Mutating a minibinder against a YceI-like protein

The target was a lipid/polyisoprenoid-binding YceI-like domain-containing protein from Bacteroidota, or possibly one domain of it: MTRFLKLSSFIVLAGFAFACGGPQGEKAQTGDAQEVSATTGDVTMTVATADSKVEWTGAKPTGQHNGTIGISEGSLMLTDGNIVGGKFTIDMNSIVDLDLTSAEDNGKLVGHLKSPDFFDAAKYPTAVFEITGATALSGNPDATHSVTGNLTMKDVTKSITFPAKVTIEGNKLKATTPEFLIDRTQWNVQYGSKTIFDNLKDKFINDEIALKIRLSAAM

The starting design was a 65-residue minibinder: GSSSSALQAPDDPEEDREFFMEMQRQLMEQLRANEGGDGERAERILRMMRQLRETYMERMRERAQ

Structure prediction before any mutation:
């Protein structure tokens, strides 16, 4: 009797260990690009770019960096309050690191992220996310919708599915996501990947990038 | 700290070179294992090798300045 109770208590405490310093989100379901509906919705919400951003975290087991990427334009389309489409352009040259306070170290990291080793922002200055579907969720305190769309980064398009909390107040819409993970290698972002290079020892860089999206839009 | 640079290439030029050369070596092995196989995969491997070399050479030029 007492043996299993003590073991169960320690198993519950093991849940705290997953918060020990790396990205913590759930993986976005990733698949082949999906067909985009031609539906134009009753209402178009235009992204307020100054109030919208993608937050990112990249890591290896012993350290991480975080920052933002800007959304340079976009729209969300609604019919009867339901999300029926949307398209968002992400400015890959707007990548910012927020945790490195040395200007030299900050510049090296951002320069590497913009290089052909990662996003090759000179050749691919934008990424694009285009919604293919949004399904209302119930029973999730942190999300109102499951959003699926095609993410084009570099020369690759793949669908991703992630939860979002969408609220509409008057003529304004706000959307936020919990932290979710994407696998950078799906878009040929391959430098130091342990799934592409299985003998890099302790020098690999995590394939998963953590993202949080904050979006503001208005009619 | 000095080694807090997840996602950066190593600051030490010799460590950078070793990491770059190891990635190139593994890609060459994959290319050799694909010989006579999927041409699209061979093109991806060659493109990856070229891109890694380009950024490595640029870092070395910057370090020489």

The site had three main parts. The binder's N-terminal loop ran beside the target strand bearing H65 and touched target helix residues K108, L109 and H112. Its first helix lay against a largely hydrophobic patch of target loop, including Y191, F197 and L200. Its second helix reached target Q190, Y191 and the loop containing P116 and D117. All structures and changes in binding described here came from computation, not from measurement.

The first step changed D to S at position 11 and R to H at position 59 of the binder, and predicted binding was weaker. Binder D11 had formed a salt bridge with target K108, and binder R59 another with target D117. Neutral serine and mostly uncharged histidine would be poor substitutes in those pairs, although the variant could not be placed reliably enough to check. The start remained the working design.

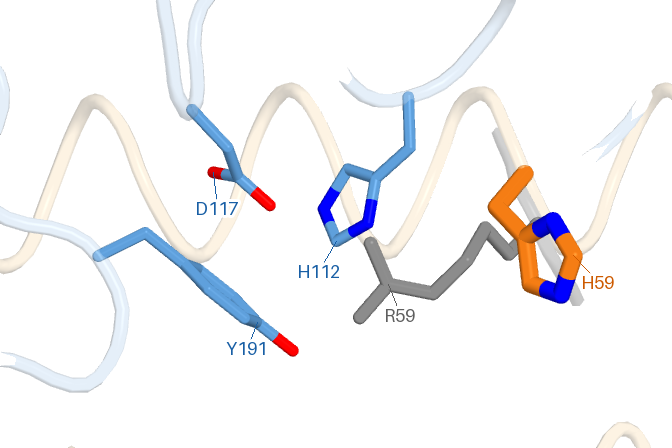
R to H at binder position 59, with the old side chain in gray, the new one in orange, and target H112, D117 and Y191 in blue. Here and below, any dashes link polar atoms that lie close in one sampled model; the description keeps to bonds found in a majority of the models.

Step two, A to L at position 9 with L to K at position 52, was predicted to weaken binding greatly. Binder A9 had hydrogen-bonded through its backbone to target H112, while binder L52 rested against target Y191. No dependable model of the new complex emerged. A charge beside the aromatic ring may have been costly, or leucine may have crowded the loop. Neither mutation was kept.

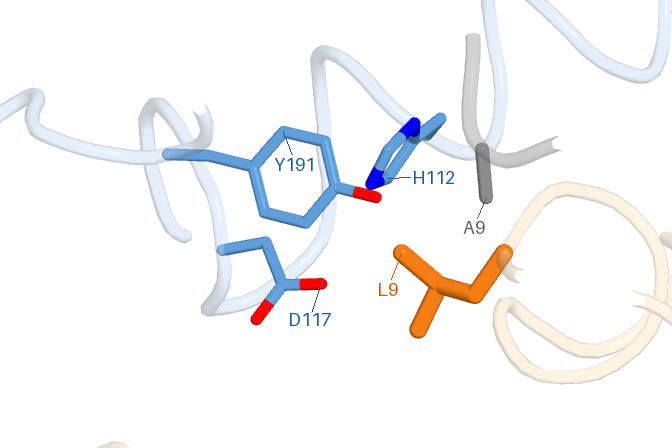
A to L at binder position 9, near target H112, D117 and Y191.

In step three, S to L at position 4 and L to V at position 52 were predicted to impair binding. Binder S4 had no steady contact to lose, so one possibility is that valine was too short to reach target Y191 as leucine had. The variant's placement was uncertain, however, and the pair was dropped.

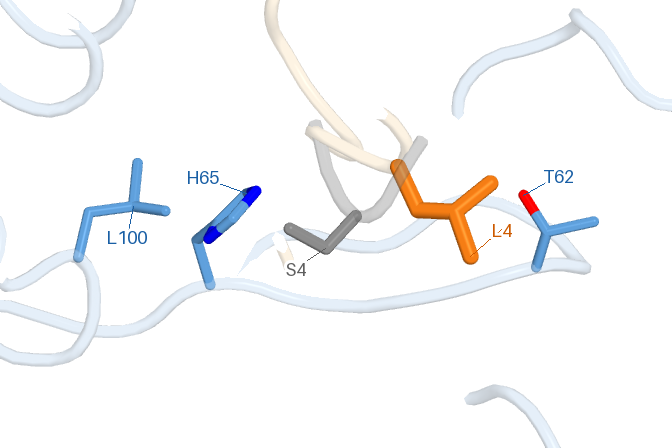
S to L at binder position 4, with target T62, H65 and L100.

Step four combined A to Y at position 9 with Q to H at position 30, giving weaker predicted binding. Binder Q30 had hydrogen-bonded to the backbone of target I196, which a stiffer histidine might not manage. A bulky tyrosine could also have disturbed the binder's backbone bond to target H112. With no trustworthy structure, both ideas remained guesses, and the working design stood.

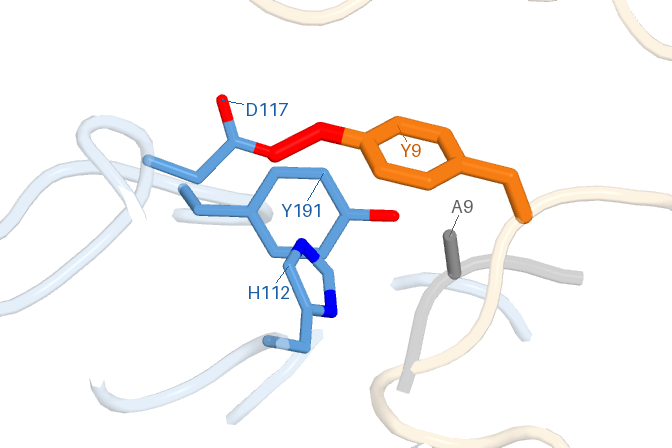
A to Y at binder position 9, beside target H112, D117 and Y191.

Next came M to S at position 23 and L to F at position 27, and predicted binding was much weaker. Binder M23 had lain against target Y191 and F197, and binder L27 against that same F197. The new contacts could not be established, but serine probably removed useful hydrophobic surface, and a rigid ring may have fitted less well than leucine. Both were discarded.

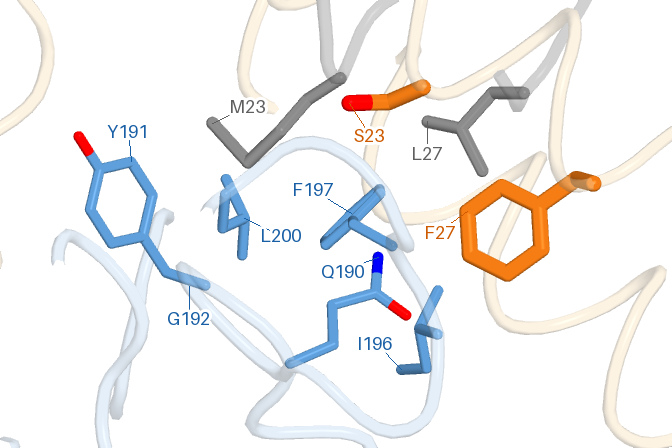
M to S at binder position 23 and L to F at position 27, with target Y191, F197 and L200.

Step six changed M to L at position 48 and Q to D at position 51, and was predicted to improve binding. The new residues kept the old partners, target Q190 and P116 respectively. Elsewhere, binder S5 settled against target H65 and binder T55 gained a hydrogen bond to the backbone of target D117, while binder Q8 lost touch with target K108. A small shift in overall fit may explain the gain, which could not be assigned to either mutation alone. Both entered the working design.

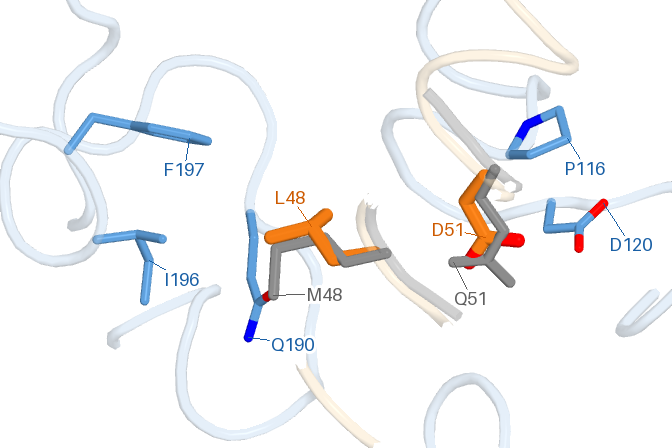
M to L at binder position 48 and Q to D at position 51, near target P116, D120 and Q190.

With S to Q at position 5 and F to V at position 19, step seven left predicted binding about the same. Position 5 traded its contacts with target H65 for a backbone hydrogen bond to target K60. Binder F19 had touched target Y191, G192, L200 and K203, whereas valine reached only K203. Perhaps in compensation, binder E15 formed a salt bridge with that lysine, and binder E22 and M23 met target L200. The working design was unchanged.

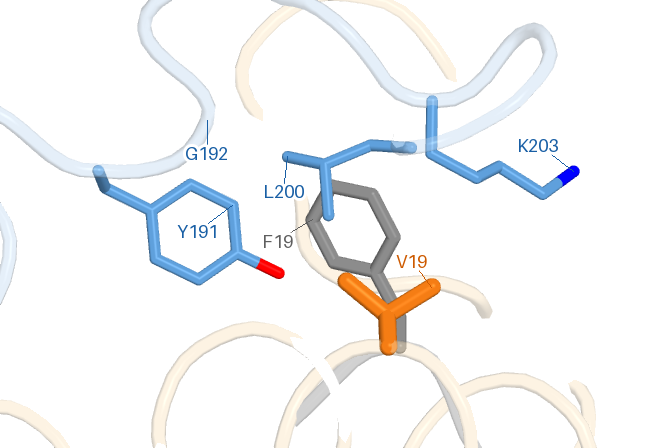
F to V at binder position 19, with target Y191, G192, L200 and K203.

Step eight, L to R at position 27 with D to P at position 51, was predicted to impair binding severely. The old residues had contacted target F197 and P116 respectively, and the variant had no reliable placement. Arginine brings charge to a hydrophobic contact and proline tends to break helices, so either could have been responsible. The pair was set aside.

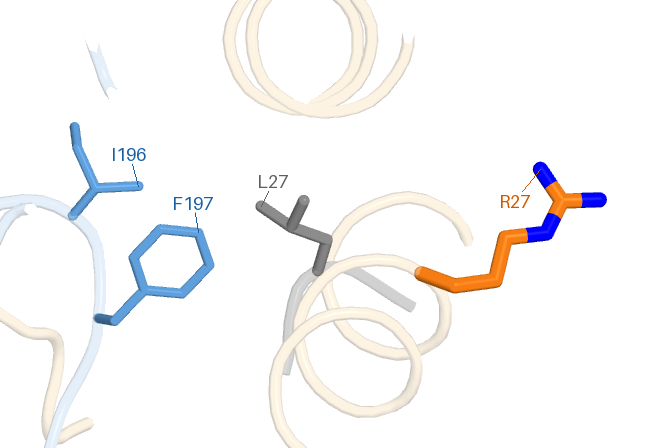
L to R at binder position 27, overlaid on the earlier design's pose beside target I196 and F197.

Step nine made a single mutation, F to L at position 19, and predicted binding was stronger. Leucine gave up target Y191 and G192 but held both L200 and K203, where valine had held only the lysine. Binder P10 also gained contact with target K203, and binder M23 with target L200, although binder D51 came near the like charge of target D120. A medium-sized hydrophobic residue may have let its neighbours sit closer. L19 was carried forward.

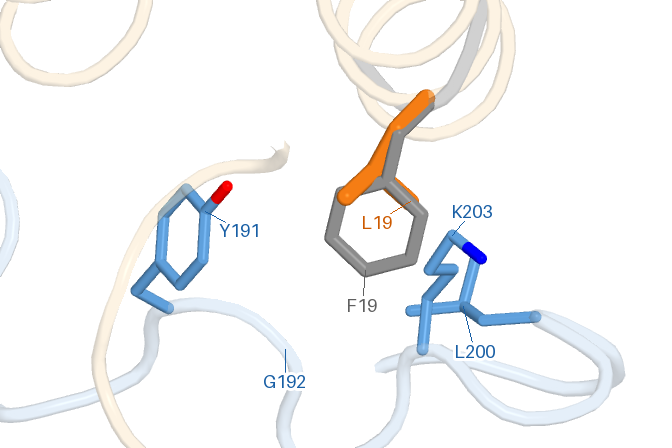
F to L at binder position 19, with target Y191, G192, L200 and K203.

Changing L to F at position 48 and D to L at position 51 in step ten was predicted to weaken binding. Phenylalanine added contact with target F197, and leucine removed the repulsion near target D120. Yet binder R47 lost a salt bridge to target D155, binder E54 left target P116, and binder T55 lost its bond to the backbone of target D117. The extra bulk may have displaced the second helix, and the working design kept L48 and D51.

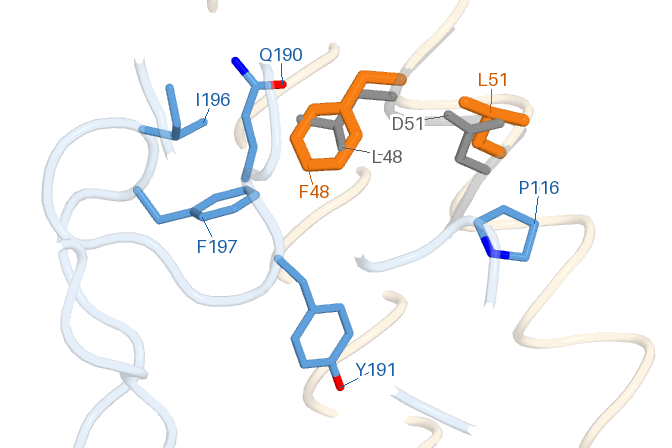
L to F at binder position 48 and D to L at position 51, near target P116, Q190 and F197.

Step eleven paired A to V at position 6 with E to L at position 22, and predicted binding was far weaker. Valine kept alanine's contacts and added packing against target H65, while leucine pressed on target L200, which glutamate had only grazed. However, binder L19 and M23 both lost that same L200, and binder P10 lost target K203. The new contacts seem to have come at the expense of more useful ones, and neither mutation was retained.

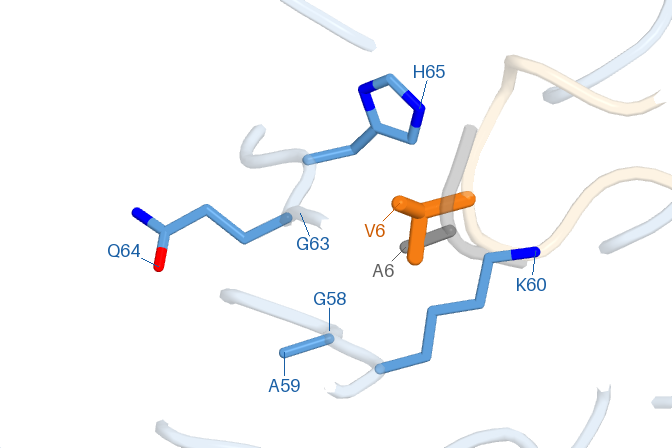
A to V at binder position 6, alongside target A59, K60, Q64 and H65.

In step twelve, Q to F at position 26 was predicted to weaken binding sharply. Binder Q26 had rested on target F197 and D198 and hydrogen-bonded to the latter's backbone. Phenylalanine's side chain cannot make that bond and needs more room. Although the variant's placement was unresolved, this isolated change suggested that a polar side chain mattered even beside a hydrophobic patch. Glutamine stayed.

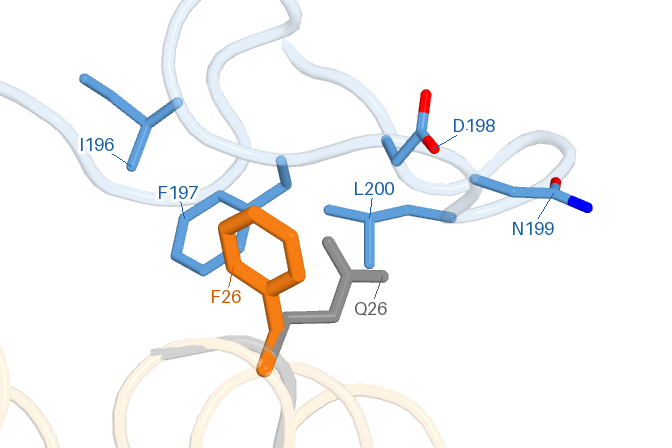
Q to F at binder position 26, overlaid on the earlier design's pose near target F197, D198 and N199.

Step thirteen, E to S at position 54 with T to A at position 55, was predicted to strengthen binding. Serine kept little of glutamate's contact with target P116. Alanine gave up threonine's hydrogen bonds to target D117 and its contact with target S115, lying instead against target P116 and D117. The contacts alone did not explain the gain, though smaller residues may have fitted more easily, or less negative charge may have suited this acidic loop. Both joined the working design.

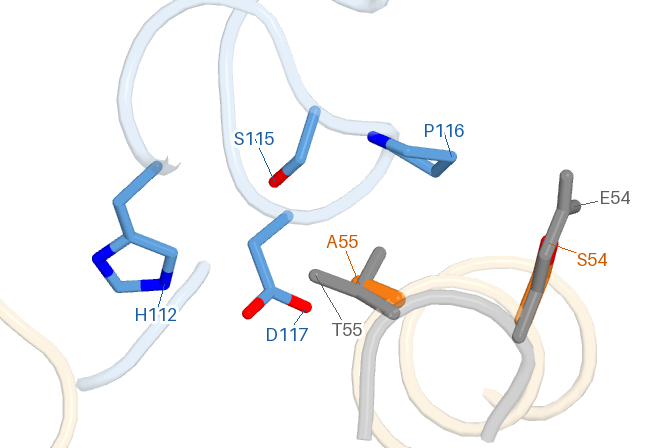
E to S at binder position 54 and T to A at position 55, with target S115, P116 and D117.

After A to L at position 6 and L to I at position 52 in step fourteen, predicted binding was weaker. Binder L6 gained a backbone hydrogen bond to target K60 and packing against target H65, but lost target A59. Position 52 only brushed the target before and after. These contacts offered no clear cause, and the pair was left out.

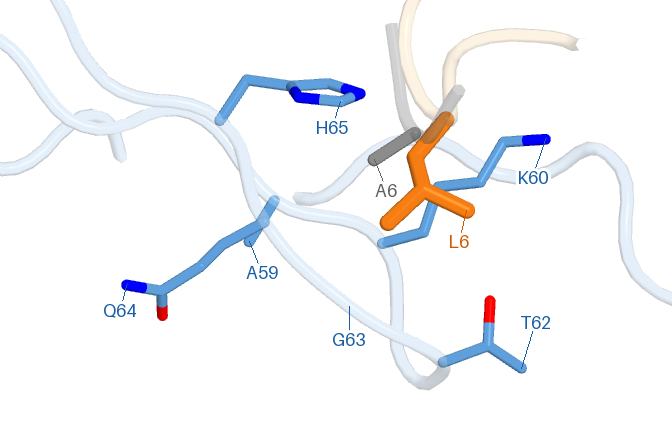
A to L at binder position 6, alongside target A59, K60, Q64 and H65.

Step fifteen changed L to Y at position 27 and R to M at position 59, and was predicted to impair binding greatly. Methionine could not preserve the salt bridge with target D117, and tyrosine may have been too large for leucine's place against target F197. The new complex was too uncertain to confirm either explanation, and neither mutation was adopted.

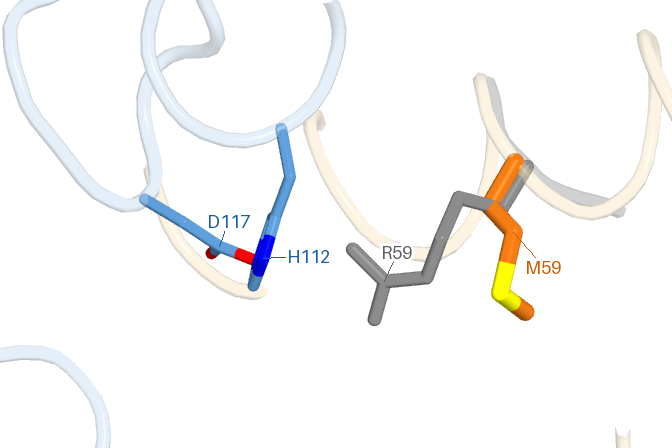
R to M at binder position 59, overlaid on the earlier design's pose with target H112 and D117.

The best design overall came from step thirteen. It carried L19, L48, D51, S54 and A55, and its predicted binding was much stronger than that of the start, with a confidently modelled interface.

Its sequence was: GSSSSALQAPDDPEEDRELFMEMQRQLMEQLRANEGGDGERAERILRLMRDLRSAYMERMRERAQ

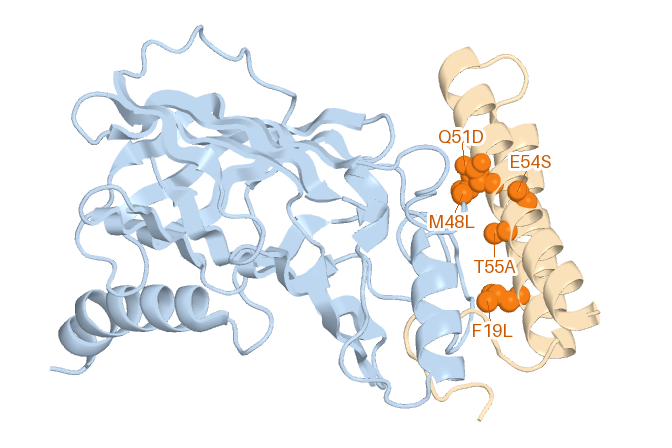
The final complex, with the target in pale blue, the binder in pale orange, and side chains that differ from the start as orange spheres.

In the binder's N-terminal loop, the predictions favored small alanines at positions 6 and 9, whose backbones bonded to target H65 and H112. Larger residues there fared worse, though always alongside another mutation. Binder L7, never varied, sat among target W56, L109, L113 and I205, and an acidic residue at binder position 11 paired with target K108.

On the first helix, the predictions favored nonaromatic hydrophobic residues, L19, M23 and L27, against target Y191, F197 and L200, with binder Q26 and Q30 hydrogen-bonding to the target backbone. The clearest evidence was for leucine at position 19 and glutamine at position 26, each preferred to phenylalanine in a single mutation.

On the second helix, they favored R47 and R59 opposite target D155 and D117, leucines at positions 48 and 52, and compact residues at positions 51, 54 and 55 around target P116. They disfavored variants that gave up salt bridges, put charge at positions 27 or 52, placed rings at positions 27 or 48, or introduced proline into a helix. Added contact at one position was a poor trade when established contacts were lost elsewhere.